An arginine sits on a loop of the Polymer-forming protein from the Rhizobium/Agrobacterium group, just beyond a strand rich in valine and isoleucine. That pairing of a positive charge and a greasy strand is the site this nanobody is designed against.

Target sequence: MDQHIGDLIVTDVTIVSRHVTGLTHVKPGGNLIASGGLSGGLKIEAGANAVVSGEVGRNIHNEGNLVLSGNVLGRILGPGSVIKSAEASVSGDDRPLTS

Starting nanobody sequence: DVQLVESGGGLVQPGGSLRLSCAASGFTVNDKIMGWFRQAPGKEREFIGAIIDGSDDTWYAVSVKGRFTISRDNSKNTLYLQMNSLRPEDTAVYYCAAERDGVLSSNPEHAYWGQGTLVTVSS

Every structure and binding effect here comes from computation, with nothing measured in the lab. Each round makes one or more replacements in the parent, the best design so far. Residues are numbered sequentially along each chain, without an antibody numbering scheme.

## Round 1: Ser105Gly

Ser105, in the binder's CDR3 loop, rests against the target's Thr14. What does Ser105Gly do? Predicted binding is weaker, and the model cannot place the variant reliably. Glycine removes the side chain and may also leave the loop too flexible.

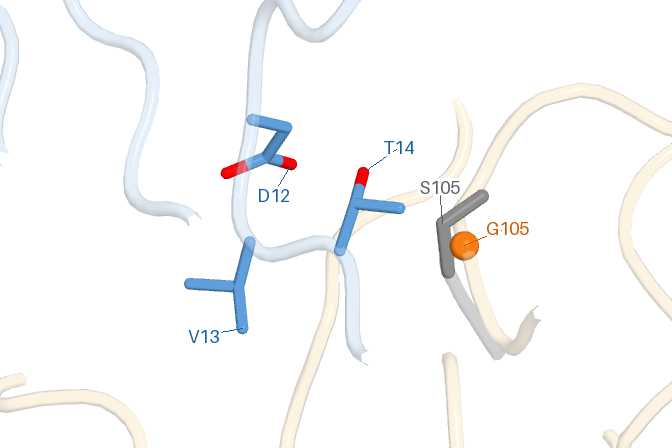
Ser105Gly near target Asp12, Val13 and Thr14, with the old side chain gray, the new residue orange and the target's residues blue. In every panel, a dashed line is a polar contact in that particular model; the text goes by what most predictions agree on, which may be fewer bonds.

## Round 2: Leu104Tyr

How does Leu104Tyr fare, where the CDR3 leucine both packs against target Ile15 and hydrogen bonds to it, backbone to backbone? It scores below the parent. Tyrosine keeps these contacts, but binder Asp53 loses its hydrogen bond to target Ser17, so the larger ring may shift the fit.

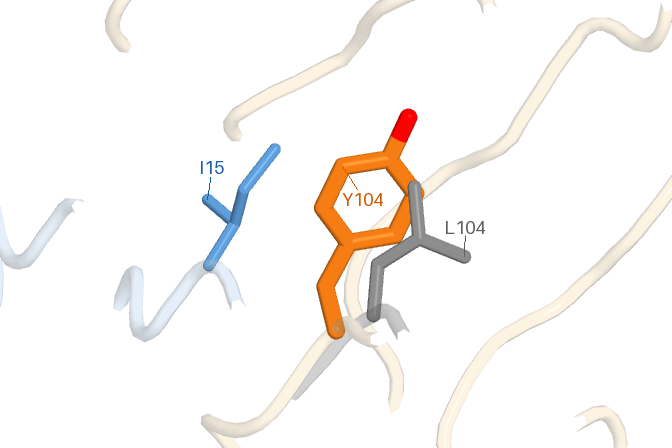
Leu104Tyr beside target Ile15.

## Round 3: Ile33Leu

In CDR1, Ile33 lies against target Ile15, Val16 and Ser17. Does moving its branch point with Ile33Leu matter? Predicted affinity is higher, and this becomes the parent.

Leucine keeps the contacts with Ile15 and Ser17. Binder Asp31 gains a backbone hydrogen bond to target Arg18, and binder Asp101 gains packing and a backbone pairing with target His4, although binder Leu104 stops packing against Ile15. The new shape may let the neighbouring loops settle better.

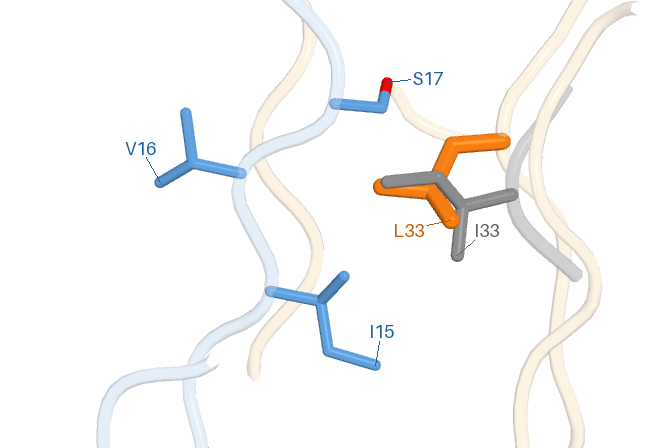
Ile33Leu with target Ile15, Val16 and Ser17.

## Round 4: Ile52Asn

What about Ile52Asn, at a CDR2 position that only grazes target Ile15 and Ser35? The variant comes out behind in the prediction. Asparagine merely brushes target Ser17, and among other shifts, binder Asp53 loses its hydrogen bond to that serine. Isoleucine may help hold its neighbours in position.

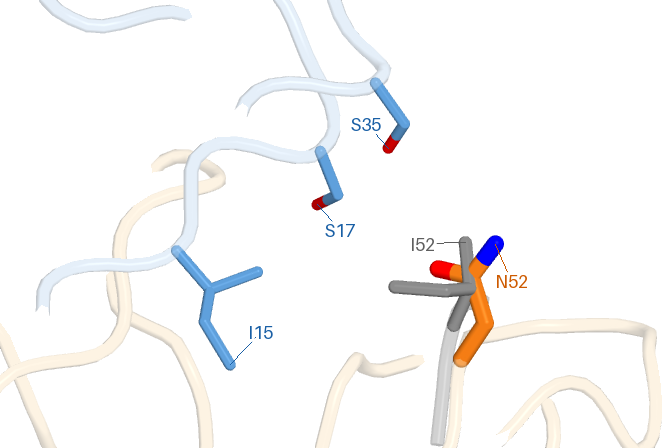
Ile52Asn among target Ile15, Ser17 and Ser35.

## Round 5: Asn107Arg

CDR3's Asn107 just reaches target Asp12. What comes of putting a positive charge there with Asn107Arg? By the model, the variant is less likely to bind. Arginine skims target Thr11 and Asp12 without forming a salt bridge, and the contacts offer no clear reason for the drop.

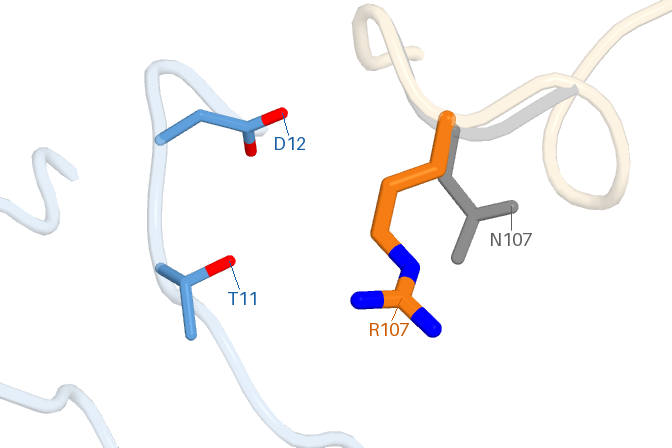
Asn107Arg near target Thr11 and Asp12.

## Round 6: Ser106Leu

Next door, binder Ser106 hydrogen bonds to target Asp12 through backbone and side chain. How does Ser106Leu compare? Predicted affinity is lower. Leucine simply leans on the aspartate, while binder Leu104 regains its packing with target Ile15. A greasy side chain is probably a poor substitute for a hydroxyl beside a carboxylate.

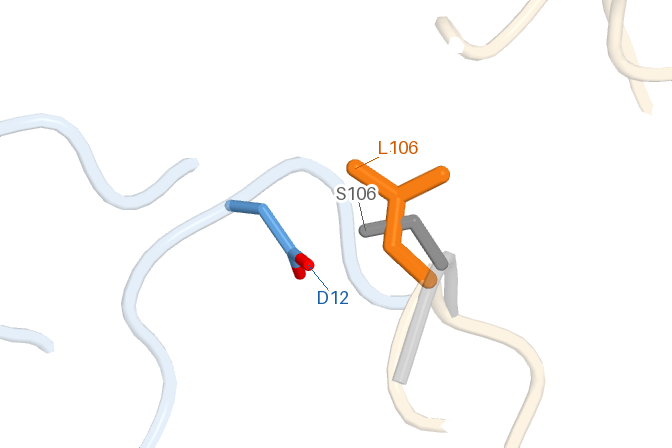
Ser106Leu beside target Asp12.

## Round 7: Asp53Arg + Leu104His

Binder Asp53 hydrogen bonds to target Ser17 and forms a salt bridge with Arg18, while binder Leu104 pairs with the backbone of target Ile15. What does Asp53Arg + Leu104His do? Predicted binding is far weaker, and no dependable arrangement emerges. Repulsion between the arginines is plausible, but its effect cannot be separated from the histidine's.

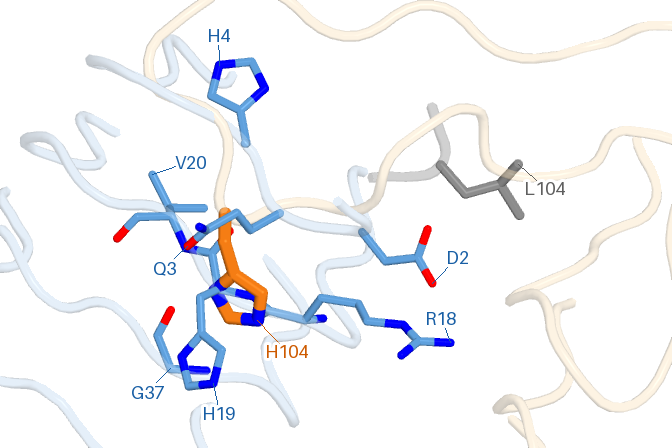
Leu104His, with the variant laid onto the parent's pose, and target residues including His4, Arg18, His19 and Val20.

## Round 8: Gly102Leu

CDR3's Gly102 pairs its backbone with that of target Ser17. What happens when Gly102Leu adds a side chain? The variant scores far below the parent, and its position on the target is uncertain. This close approach may need glycine's small size or its unusual backbone angles.

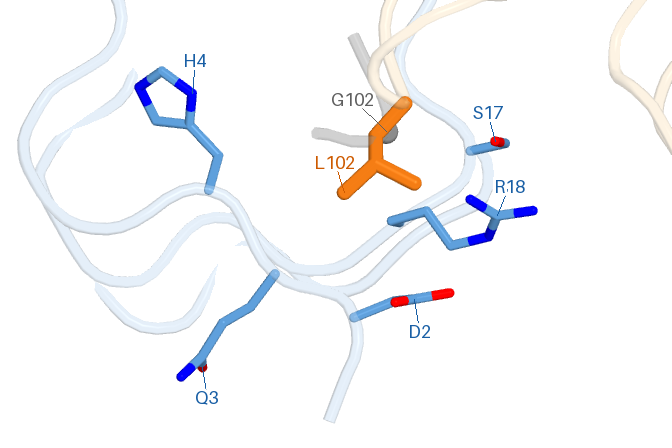
Gly102Leu with target residues including His4, Ser17 and Arg18.

## Round 9: Lys32Tyr

CDR1's Lys32 sits near target Arg18 in the starting design but has no consistent contact in the parent. Does Lys32Tyr make a difference? It comes out ahead in the prediction and is carried forward.

Tyrosine only brushes target Met1. Binder Trp59 trades target Val51 for Val13 and Ile15, while binder Asp101 loses its hydrogen bonds to target His4. The gain may reflect that repacking, or the removal of a positive charge from the neighbourhood of Arg18.

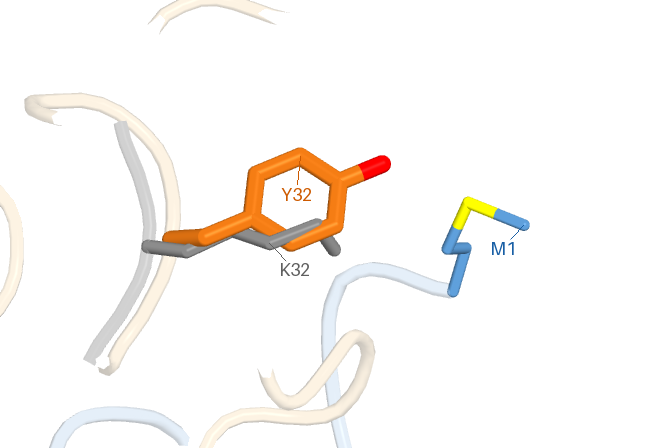
Lys32Tyr near target Met1.

## Round 10: Gly102Gln

Binder Gly102 still pairs with the backbone of target Ser17. How does a polar side chain, Gly102Gln, fare? Predicted affinity is much lower, with no trustworthy pose. Since glutamine and leucine fare alike, the obstacle is probably space or backbone geometry, whatever the polarity.

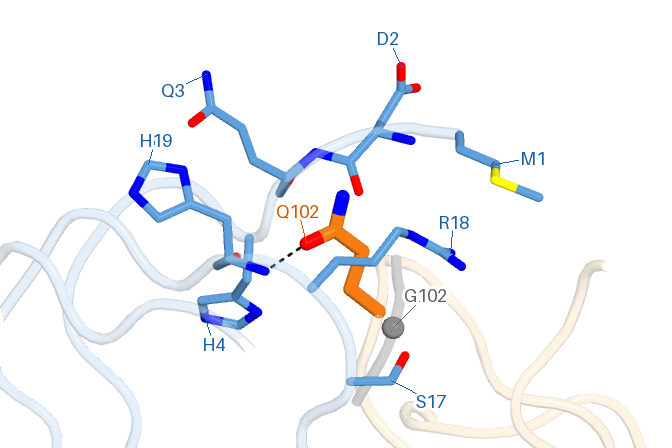
Gly102Gln with target residues including Gln3, His4, Ser17 and Arg18.

## Round 11: Leu33Phe

Binder Leu33 now rests on target Ile15. What does an aromatic ring, Leu33Phe, bring? The variant is far less likely to bind, by the model, which finds no convincing placement. With leucine ahead of both isoleucine and phenylalanine, this spot seems to select for shape among hydrophobic side chains.

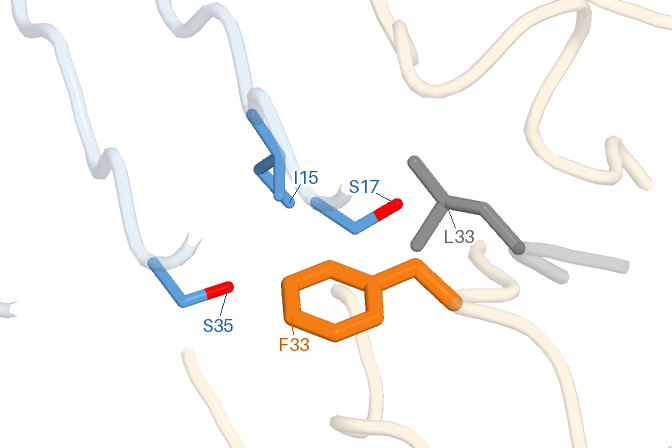
Leu33Phe with target Ile15, Ser17 and Ser35.

## Round 12: Leu104Val

Binder Leu104 holds target Ile15 through a backbone pairing. Does shortening it with Leu104Val matter? Predicted binding is much weaker, and the model settles on no clear complex. The parent's contacts do not explain so large a drop, though branching next to the backbone might distort the loop.

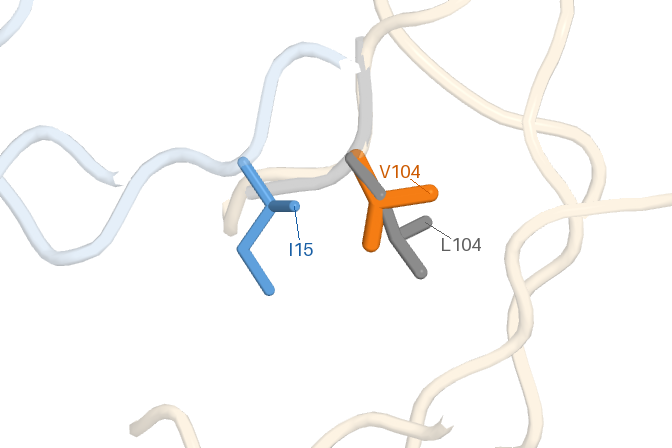
Leu104Val beside target Ile15.

## Round 13: Trp59Phe

CDR2's Trp59 covers target Val13, Ile15 and Ile33. How does the smaller ring of Trp59Phe compare? It falls far behind in the prediction. Phenylalanine reaches the isoleucines but loses Val13, and binder Asp101's renewed contacts with target His4 do not compensate. Tryptophan's breadth probably suits this hydrophobic patch.

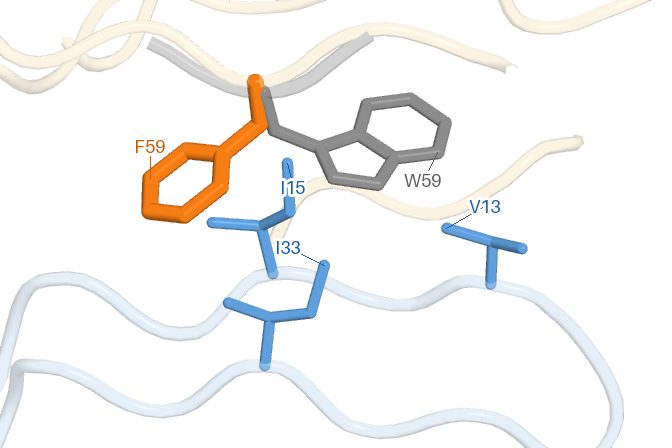
Trp59Phe with target Val13, Ile15 and Ile33.

## Round 14: Trp59Phe + Ser106Leu

What if Trp59Phe + Ser106Leu changes both the tryptophan on that patch and the serine with a backbone hydrogen bond to target Asp12? The pair scores far below the parent. Phenylalanine packs only against target Ile33, while leucine keeps the backbone bond and touches Asp12. Each replacement has scored poorly alone, so both may contribute.

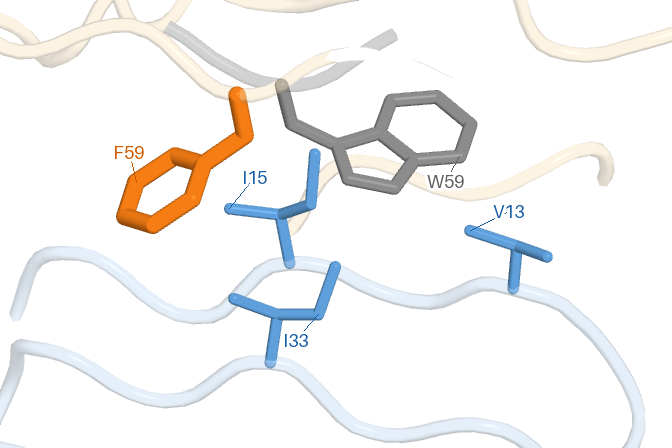
Trp59Phe in the paired variant, with target Val13, Ile15 and Ile33.

## Round 15: Asp57Arg + Ser106Leu

CDR2's Asp57 has no regular partner on the target, whereas binder Ser106 has its backbone bond to target Asp12. What follows from Asp57Arg + Ser106Leu? Predicted affinity is far lower. Arginine hardly reaches target Ser53, and leucine swaps the hydrogen bond for packing. That loss may matter, but the arginine's share is unknown.

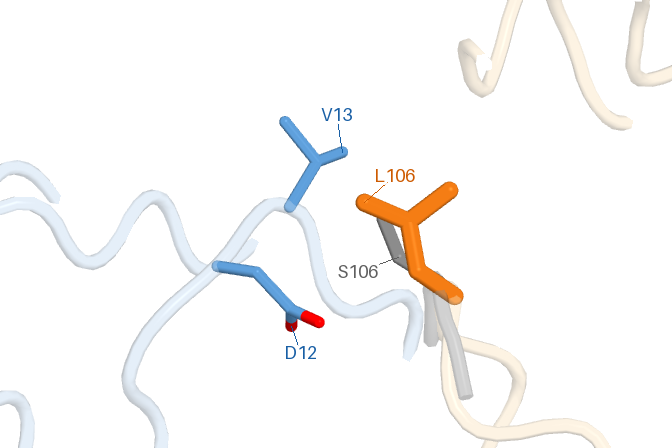
Ser106Leu near target Asp12 and Val13.

## Round 16: Ala50Trp

CDR2's small Ala50 lightly touches target Ile15. What does the added bulk of Ala50Trp do? By the model, binding is much less likely.

The new ring packs against target Ile15 and Ile33, and binder Glu99 gains a salt bridge to target Arg18. However, binder Trp59 loses target Ile15, and binder Asp53 loses its bond to target Ser17. The tryptophans may be competing for the same surface.

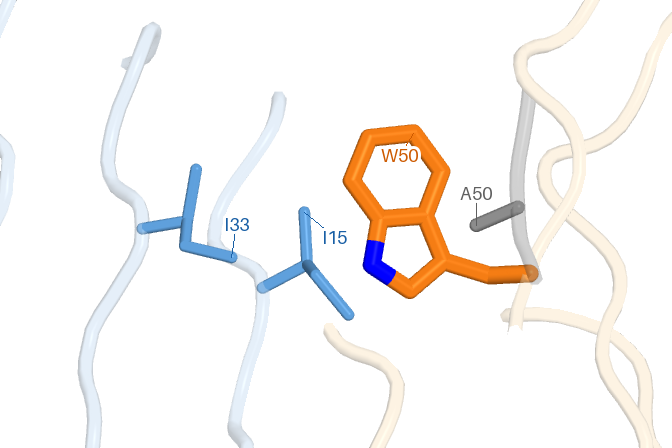
Ala50Trp with target Ile15 and Ile33.

## Round 17: Trp59Pro

How does Trp59Pro fare, replacing the ring that spans target Val13, Ile15 and Ile33? Predicted binding is weaker. Proline keeps only Ile33, again suggesting that coverage of the patch matters. New contacts elsewhere, including binder Glu99's salt bridge to target Arg18, may explain why the drop is smaller than with phenylalanine.

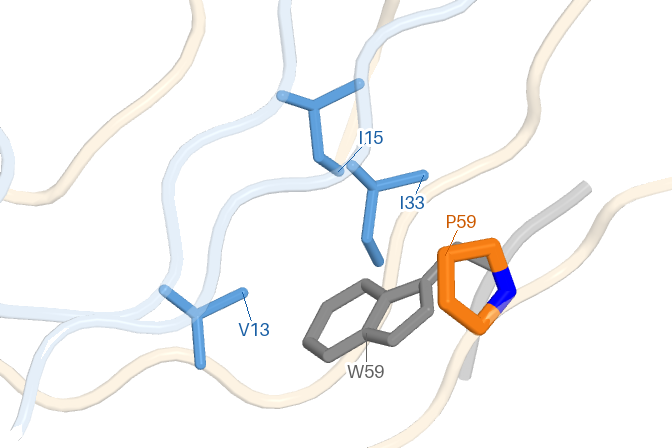
Trp59Pro with target Val13, Ile15 and Ile33.

## Round 18: Asp53Glu + Asp101Thr

Binder Asp53 engages target Ser17 and Arg18, while CDR3's Asp101 now only skims target Asp2, Gln3, His4 and Arg18. What does Asp53Glu + Asp101Thr do? It scores above the parent and takes its place.

Glutamate keeps the hydrogen bond to Ser17 and the salt bridge with Arg18, and threonine packs against Gln3. The longer acid may reach more comfortably, or losing a negative charge near target Asp2 may help. Neither replacement is tested alone, so the credit belongs to the pair.

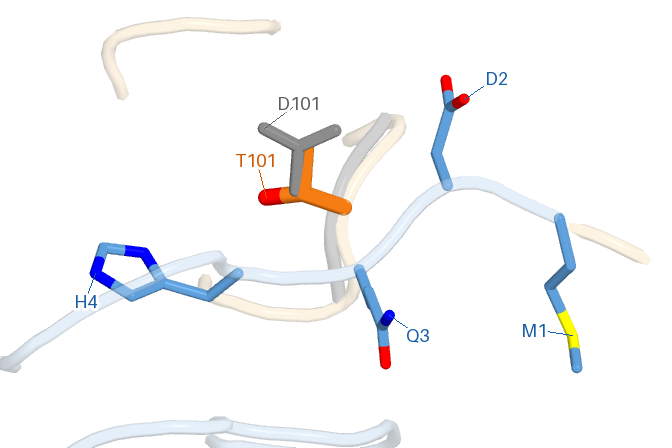
Asp101Thr with target Met1, Asp2, Gln3 and His4.

## Round 19: Ala50Trp

Binder Ala50 still makes only glancing contact with target Ile15. How does Ala50Trp fare in this parent? It comes out far behind in the prediction, this time without a reliable pose. A large drop in both backgrounds suggests there is too little room for the ring.

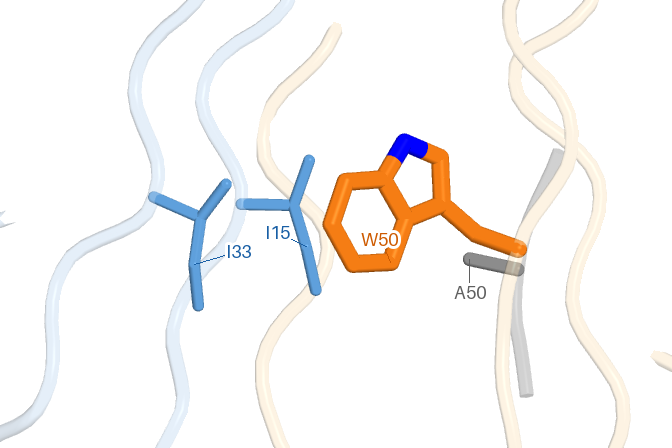
Ala50Trp beside target Ile15 and Ile33.

## What this target wants

The best design comes from round 18 and carries Lys32Tyr + Ile33Leu + Asp53Glu + Asp101Thr. Its predicted binding is far stronger than the starting design's, and its interface is modelled with confidence.

Final sequence: DVQLVESGGGLVQPGGSLRLSCAASGFTVNDYLMGWFRQAPGKEREFIGAIIEGSDDTWYAVSVKGRFTISRDNSKNTLYLQMNSLRPEDTAVYYCAAERTGVLSSNPEHAYWGQGTLVTVSS

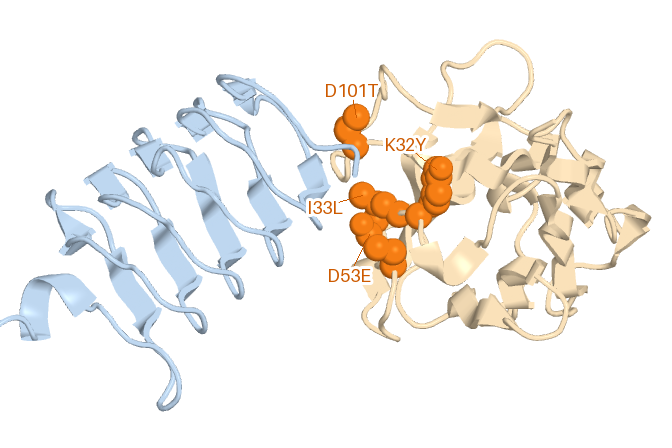
The whole final complex, with the target pale blue, the binder pale orange and the side chains that differ from the start as orange spheres.

The predictions favor a CDR3 that runs along the target's backbone, with binder Gly102 paired to target Ser17 and binder Leu104 to target Ile15. Glycine and leucine outscore the alternatives tried there. Binder Val103 packs against target His4 and Leu8, while small polar serines at binder positions 105 and 106 meet target Thr14 and Asp12.

Over the target's hydrophobic Val13, Ile15 and Ile33, the model prefers a broad tryptophan at binder position 59, supported by leucine at 33, isoleucine at 52 and a small alanine at 50. For target Ser17 and Arg18, it favors an acid at binder position 53, with glutamate scoring best in the company of threonine at 101. Neutral tyrosine is preferred to lysine at binder position 32.

On the binder, the predictions argue against adding a side chain at 102, placing large rings at 33 or 50, shrinking Trp59, or offering leucine to target Asp12. Added positive charge also looks unpromising, although only Asn107Arg tests it alone.